Shaping a nanobody against a DUF5615 domain-containing protein

The site on this bacterial DUF5615 domain-containing protein posed a problem of mixed chemistry. Its helices placed aromatic and aliphatic side chains beside charged arginines, with loops nearby, so a binder had to cover nonpolar surface without leaving polar groups buried and unpaired.

The target sequence was: MTFIKFHLDENVENAIAEGLRRRNIDVTTTAEVNLIGASDEQQTTFALTQKRIIFTHDADFLRLHQRQVEHAGIIYCRQGRRSIGEILQALWRIYLSHTTESMYQRLEFI

The starting nanobody was: EVQLVESGGGLVQPGGSLTLSCAASGFTISNYVAAWYRQAPGKKRELVAGISNNGITYYMDSVKGRFTISRDNAKNSVYLQMNSLRAEDTAVYYCATFPRVTRGGETVVEILWGQGTLVTVSS

The predicted pose of the binder on its target:
């Protein structure tokens, strides 16, 4: 059983990365891995290679899932639907409830 | 040598209280995320509560307001205070921690599980 690692899309608030790290969760951001401006497919490939679940506000990742593009898991939250604290609680729950294996090819809405 | 040992389970009436303990040996549990899970008969194991190394907590809605997770660094332990117990809380409760380990030159997080302690809530 292996723990979830996250990759945050470039539009995701930096406070979310900070909050995940305070919870001892492994997370990368688009800026940190030099993927700013990369296509959603390039980010998905990076995340898949590292077995990272993508957290995003960008509905284009929903279309990737619908097209059956391979991914290690996608968690979507519509921009403005939840506070930073609510997002962190949801990601924390998913981290504690799922594994890398159980998130593979899974789409979660929060 | 590295292990978690749960204790404090037992038979209790609805509305009652129990404190579960999870004692770590062979490592310092305060450096890591810890969580309580439970498994009811015929059901999958589910998260109950989690706590980060610096005390950030999470509770499932079914236990929020009734259960409190805490840690005591001096005792190398994690606790679950369970109040207002209900029949649906009957389960084997497991403590888990999330240590970072090096495997093949890579740092990964692996779950370490305890053996479980049975909680039965019955009139």
């Amino acid at each position: 059983m292996t723990f979830i690692k996250f990759h945050l899309d470039e539009n995701v608030e930096n406070a979310i990365a900070e909050g995940l790290r305070r919870r001892n969760i492994d997370v990368t951001t688009t800026a940190e891995v030099n993927l700013i401006g990369a296509s959603d497919e390039q980010q998905t490939t990076f995340a898949l290679t590292q077995k990272r679940i993508i957290f995003t506000h960008d509905a284009d990742f929903l279309r990737l899932h619908q097209r059956q593009v391979e991914h290690a898991g996608i968690i979507y939250c519509r921009q403005g639907r939840r506070s930073i604290g609510e997002i962190l609680q949801a990601l924390w729950r998913i981290y504690l409830s799922h594994t890398t294996e159980s998130m593979y090819q899974r789409l979660e809405f929060i | 040598e590295v292990q978690l040992v749960e204790s404090g389970g037992g038979l209790v009436q609805p509305g009652g209280s129990l404190t579960l303990s999870c004692a770590a040996s062979g490592f310092t549990i305060s450096n890591y995320v810890a969580a309580w899970y439970r498994q009811a008969p015929g059901k999958k194991r589910e998260l109950v509560a989690g706590i980060s190394n610096n005390g950030i907590t999470y509770y499932m809605d079914s236990v929020k307001g009734r259960f409190t997770i805490s840690r005591d660094n001096a005792k190398n332990s994690v606790y679950l205070q369970m109040n207002s117990l209900r029949a649906e809380d009957t389960a084997v409760y497991y403590c888990a921690t999330f240590p970072r380990v090096t495997r093949g030159g890579e740092t990964v997080v692996e779950i370490l599980w305890g053996q479980g302690t049975l909680v039965t809530v019955s009139s």

Residues were numbered sequentially along each chain, without an antibody numbering scheme. All structures and effects on binding were computed, and none was checked by experiment. Each mutant was made from, and compared with, the best design so far, called the baseline.

Substituting Y to I at position 58, in the binder's CDR2, lowered predicted affinity. The tyrosine had lain against target Q89, W92, R93 and L96, and the mutant could not be placed reliably. Isoleucine probably could not span that helical surface as the ring had.

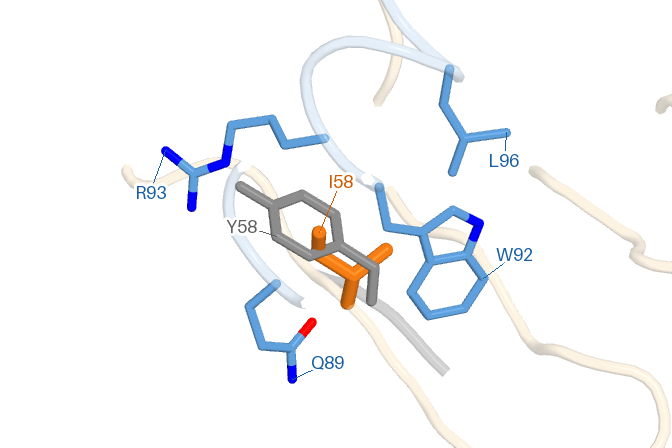
Y to I at position 58 beside target Q89, W92, R93 and L96, with the old side chain gray, the new one orange and target residues blue. These views use one predicted model apiece and draw its polar contacts as dashes; some don't hold up in repeat predictions, and the text doesn't count them.

Combining S to I at position 52, Y to R at position 58 and E to Q at position 106 gave a far poorer predicted binder. Binder S52 had touched target R23 and W92, while E106 had no lasting contact. No clear binding mode remained, perhaps through crowding at 52 or repulsion between the new arginine and target R93.

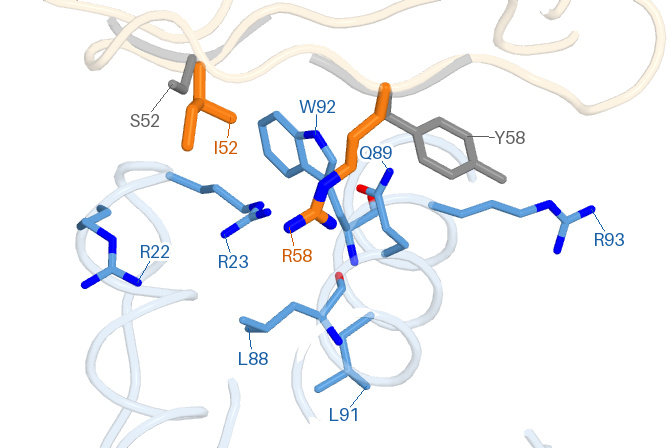
Y to R at position 58 and S to I at position 52, overlaid on the baseline pose near target R23, W92 and R93.

I to N at position 56 was predicted to diminish binding sharply. The isoleucine had rested against target R22 and R23, and with asparagine the complex became uncertain. Arginine has a hydrocarbon stem, which may have suited a nonpolar neighbour.

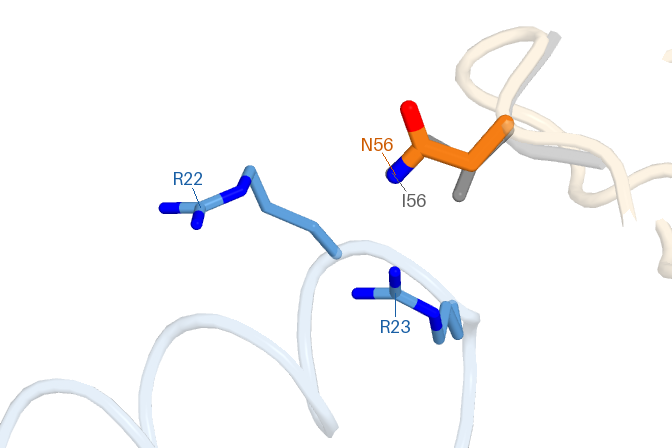
I to N at position 56, overlaid on the baseline pose near target R22 and R23.

With I to E at position 56, predicted affinity was also much lower. Glutamate might have paired with either target arginine, yet no dependable arrangement emerged, suggesting that nonpolar contact mattered more here than opposite charge.

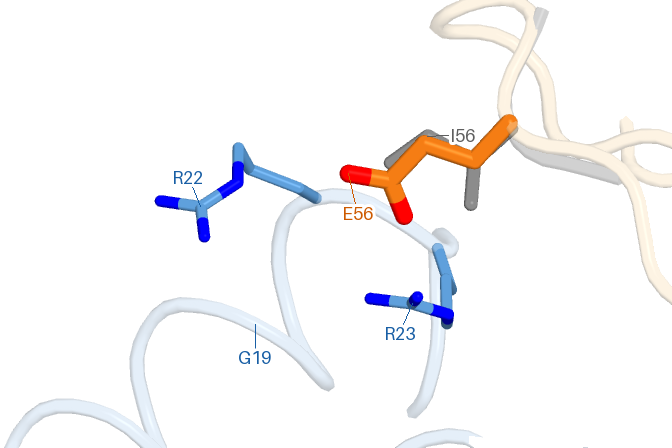
I to E at position 56, overlaid on the baseline pose near target G19, R22 and R23.

Together, N to E at position 54, T to Y at position 57 and F to V at position 98 were predicted to be severely damaging. Binder N54 had hydrogen-bonded to the backbone of target R22, T57 had grazed target Q89 and W92, and F98, in CDR3, had met target F3, Y95 and L96. The mutant's contacts were unresolved, and no single substitution could be blamed.

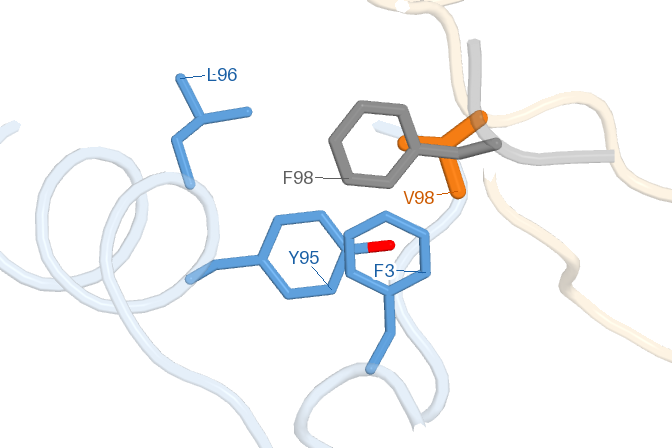
F to V at position 98, with target F3, Y95 and L96.

A mutant carrying S to V at position 52, F to W at position 98 and E to I at position 110 had much lower predicted affinity. Binder E110 had made no persistent contact, so added bulk at the other two positions was a plausible reason why the mutant found no settled orientation.

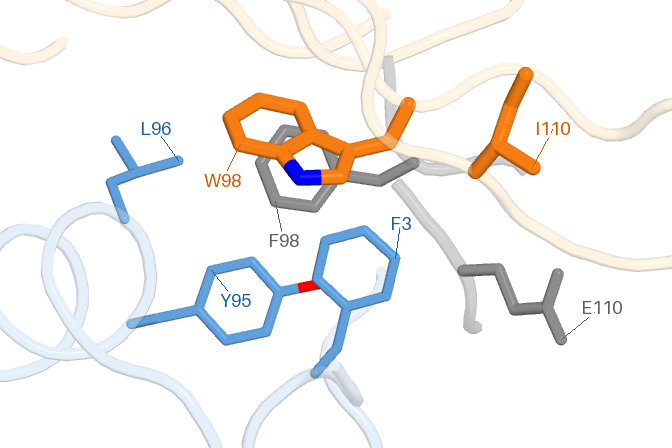
F to W at position 98 and E to I at position 110, with target F3, Y95 and L96.

On its own, S to M at position 52 was predicted to be highly damaging. The serine's fit against target R23 and W92 gave way to an ill-defined complex, suggesting little room there for a long side chain.

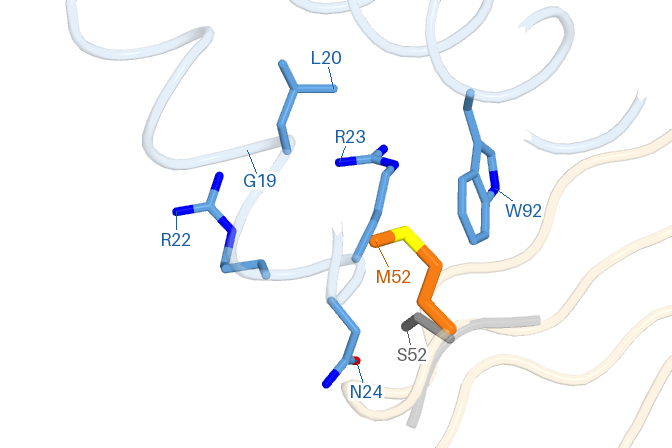
S to M at position 52, overlaid on the baseline pose near target R23, N24 and W92.

Predicted affinity was far lower with N to F at position 54, I to M at position 56 and I to L at position 111. These removed the amide bonded to target R22 and reshaped side chains that had touched target R22 and R23 on one side and M1 and F3 on the other. No trustworthy structure distinguished their effects.

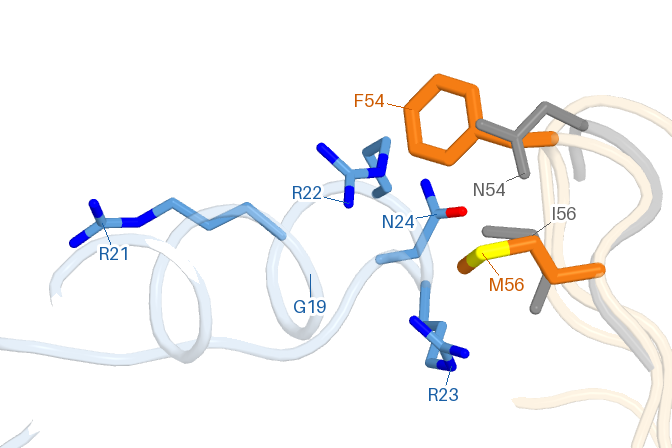
I to M at position 56 and N to F at position 54, overlaid on the baseline pose near target R22, R23 and N24.

A to Y at position 35, in CDR1, produced a much poorer predicted binder. Alanine had only brushed target L96, but any space there was probably too small for tyrosine, which left the binder without a reliable placement.

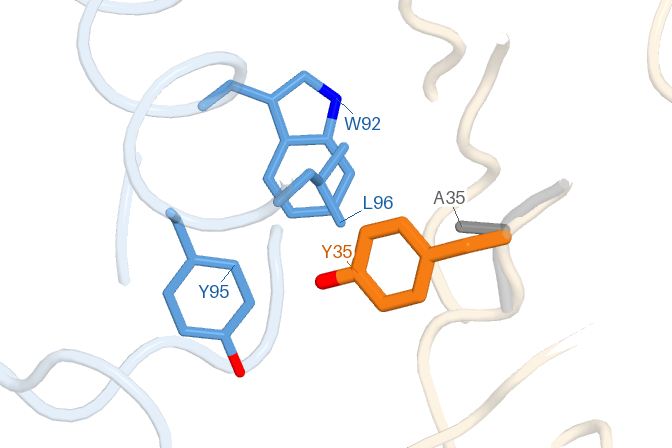
A to Y at position 35, overlaid on the baseline pose near target W92, Y95 and L96.

N to D at position 54, I to Y at position 56 and V to W at position 109 were jointly predicted to diminish binding greatly. Aspartate lacked asparagine's hydrogen-bond donor for the target R22 backbone, while large rings replaced side chains that had touched target R22, R23 and F3. The complex was too uncertain to show which mattered.

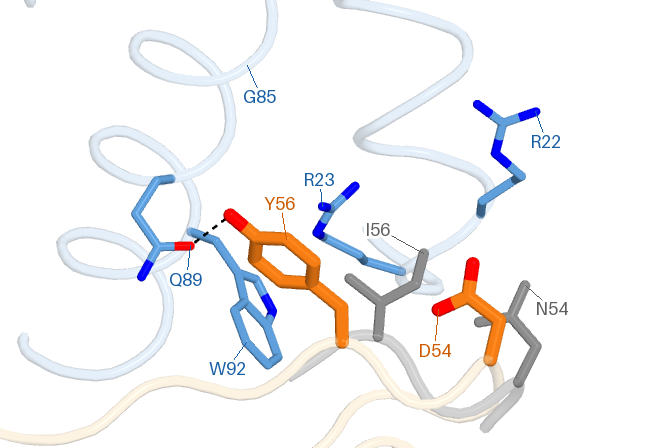
I to Y at position 56 and N to D at position 54, with target R22, R23, Q89 and W92.

Predicted affinity was lower for N to G at position 54 alone. Glycine had no side chain to reach the backbone of target R22 and may also have loosened the loop. Either could explain the poorly defined binding mode.

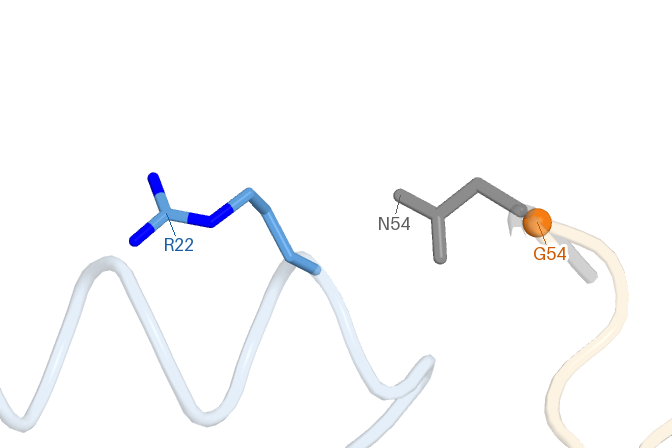
N to G at position 54, with target R22.

The set of S to L at position 52, Y to F at position 58 and F to L at position 98 was predicted to be very damaging. It enlarged the residue beside target R23 and W92, removed the hydroxyl at 58 and gave up a ring against target F3, Y95 and L96. No credible complex emerged to separate these changes.

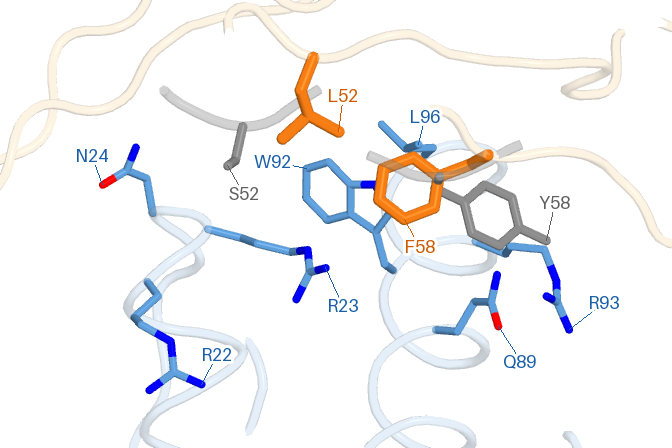
Y to F at position 58 and S to L at position 52, with target R23, Q89, W92 and L96.

The set of V to I at position 33, F to Q at position 98 and I to R at position 111 was predicted to boost binding greatly, and became the baseline. Binder I33 kept valine's contact with target W92 and also reached Y95. Binder Q98 lost the ring's contacts with target Y95 and L96, but lay against T2 and F3 and hydrogen-bonded to the F3 backbone. Binder R111 still touched target F3, though no longer M1. Elsewhere, the binder's T57 backbone gained a hydrogen bond to target W92, and its V109 left target F3. Wider nonpolar contact and new hydrogen bonds plausibly helped, but no substitution was isolated.

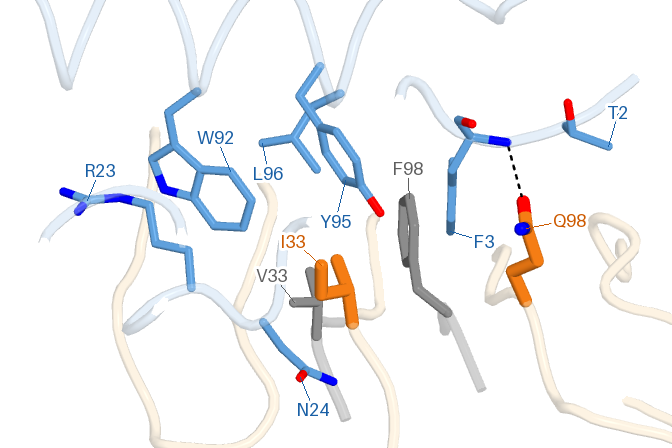
V to I at position 33 and F to Q at position 98, with target T2, F3, W92 and Y95.

On this baseline, I to F at position 56 gave a poorer predicted binder. Phenylalanine touched target R22 and R23 as isoleucine had, so the contacts did not explain the loss.

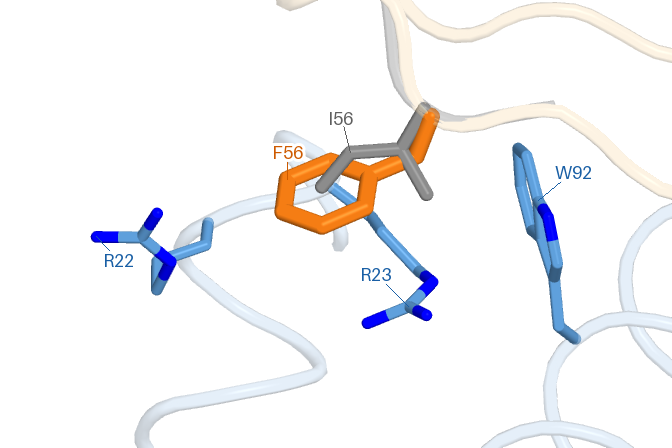
I to F at position 56, with target R22, R23 and W92.

S to G at position 52 left predicted affinity much lower. Without the side chain that had met target R23 and W92, the binder had no definite placement. Since methionine had also fared badly, serine's particular size or its hydroxyl seemed to matter.

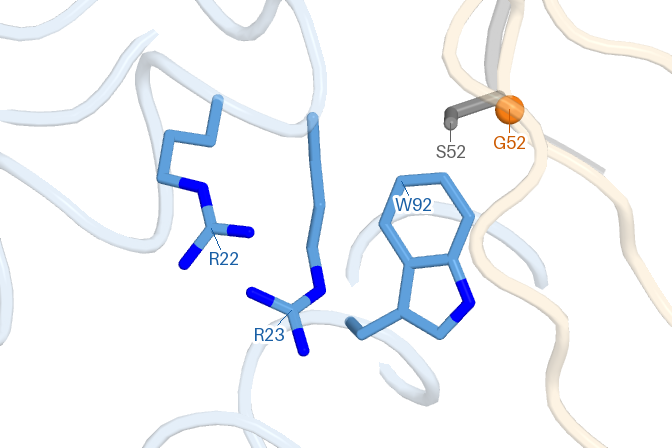
S to G at position 52, with target R22, R23 and W92.

Introducing G to S at position 50, S to Q at position 52 and I to Y at position 56 was predicted to be strongly damaging. Binder G50 had only skimmed target L96, and the other two had shared target R23. All three grew, so crowding may have caused the uncertain fit.

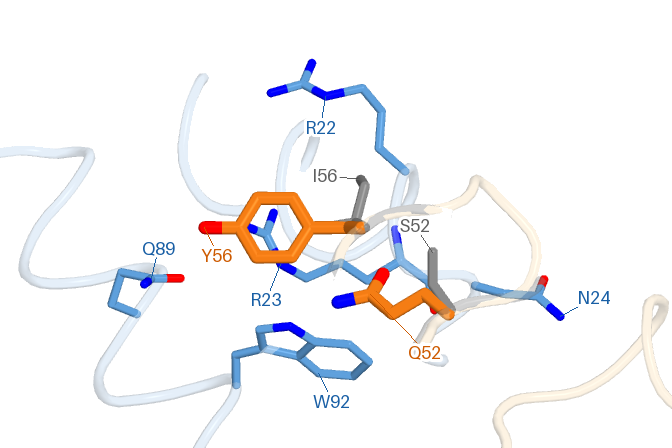
S to Q at position 52 and I to Y at position 56, overlaid on the baseline pose near target R22, R23 and W92.

P to R at position 99 was predicted to be advantageous and was carried forward. Neither residue contacted the target consistently, but the surrounding CDR3 contacts changed. Binder Q98 exchanged its hydrogen bond to the target F3 backbone for one to Y95, binder V108 met target T2, and binder V109 formed a backbone-to-backbone hydrogen bond with target F3. Removing proline's constraint may have let the loop settle along the target's N-terminus.

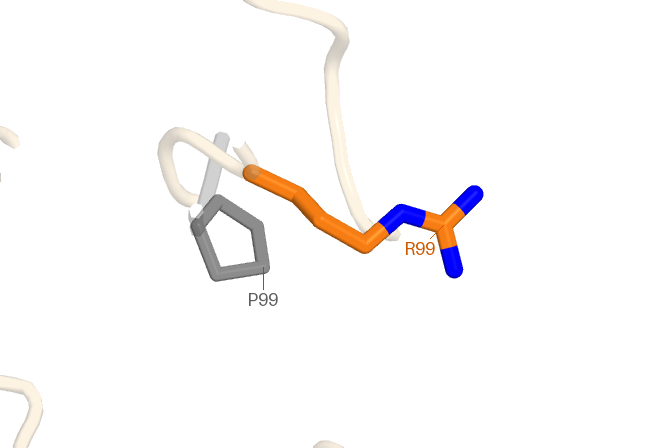
P to R at position 99, with no target residue near enough to draw.

Y to R at position 32 was predicted to be tolerated, with essentially no change, and was not retained. Tyrosine had made no steady contact, whereas arginine lightly touched target N24. Elsewhere, binder M60 lost contact with target R93.

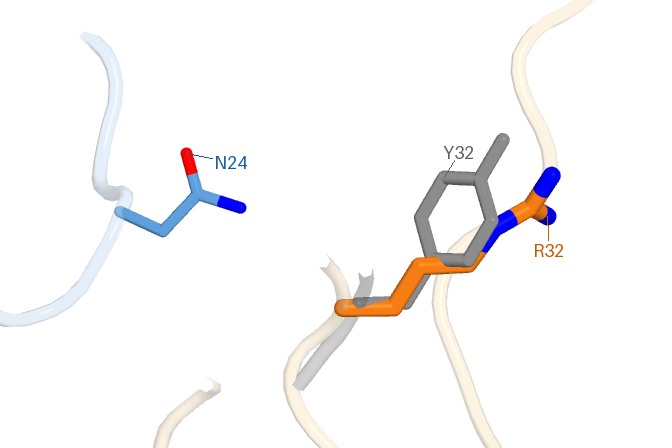
Y to R at position 32, with target N24.

A mutant with I to V at position 33, N to D at position 53 and R to G at position 111 was a far poorer predicted binder. In the baseline, binder R111 had lain against target F3 and hydrogen-bonded to the backbones of Y95, L96 and H98, whereas glycine scarcely reached target M1 and F3. Binder V33 kept target W92 but lost Y95. The links from binder S52, V108 and V109 to target R23, T2 and the F3 backbone, respectively, also disappeared. Binder D53 hydrogen-bonded to target N24, which asparagine had simply touched, and binder Q98 gained packing against target Y95, but these did not compensate. Losing the arginine's bonds was a likely contributor, though it was not tested alone.

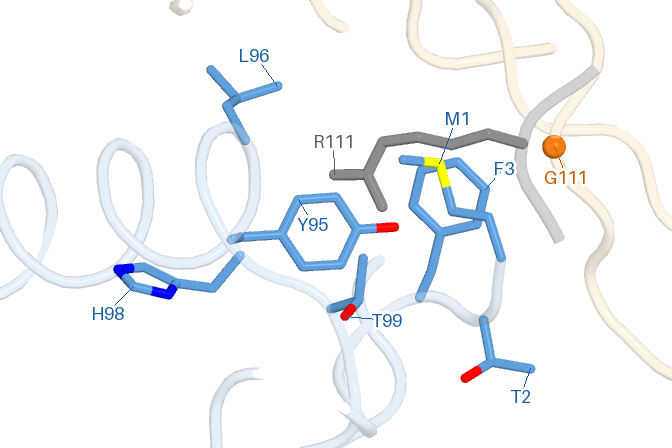
R to G at position 111, with target F3, Y95, L96 and H98.

The best design combined V to I at position 33, F to Q at position 98, P to R at position 99 and I to R at position 111. Its interface was modelled with confidence, and its predicted affinity was far higher than that of the starting nanobody.

Its sequence was: EVQLVESGGGLVQPGGSLTLSCAASGFTISNYIAAWYRQAPGKKRELVAGISNNGITYYMDSVKGRFTISRDNAKNSVYLQMNSLRAEDTAVYYCATQRRVTRGGETVVERLWGQGTLVTVSS

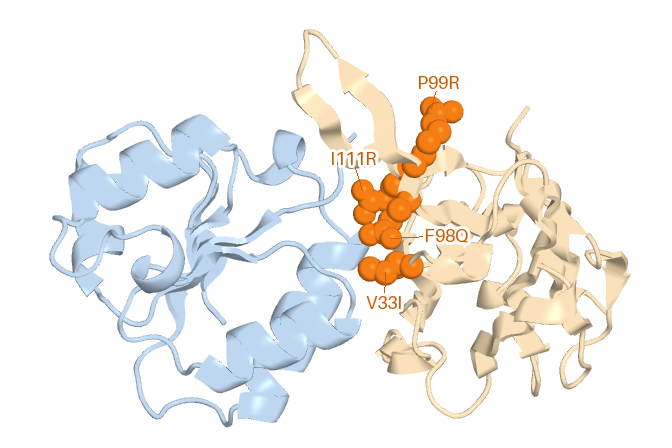
The final complex, with the target pale blue, the binder pale orange and side chains that differ from the start as orange spheres.

Overall, the predictions favored a binder that covered target W92, Y95 and L96 with largely nonpolar side chains, notably I33, L47 and the aromatic Y58, and set the aliphatic I56 against target R22 and R23. They also favored hydrogen-bond donors facing the target backbone, supplied by binder Y37, N54 and R111, and a CDR3 with polar Q98 and arginine in place of proline at 99, running alongside target T2 and F3. CDR2 was best left intact, with its small serine at 52. The changes to avoid were lengthening or removing that side chain, putting polar, acidic or aromatic residues at 56, losing the amide at 54 or the ring at 58, and forcing a large ring into position 35.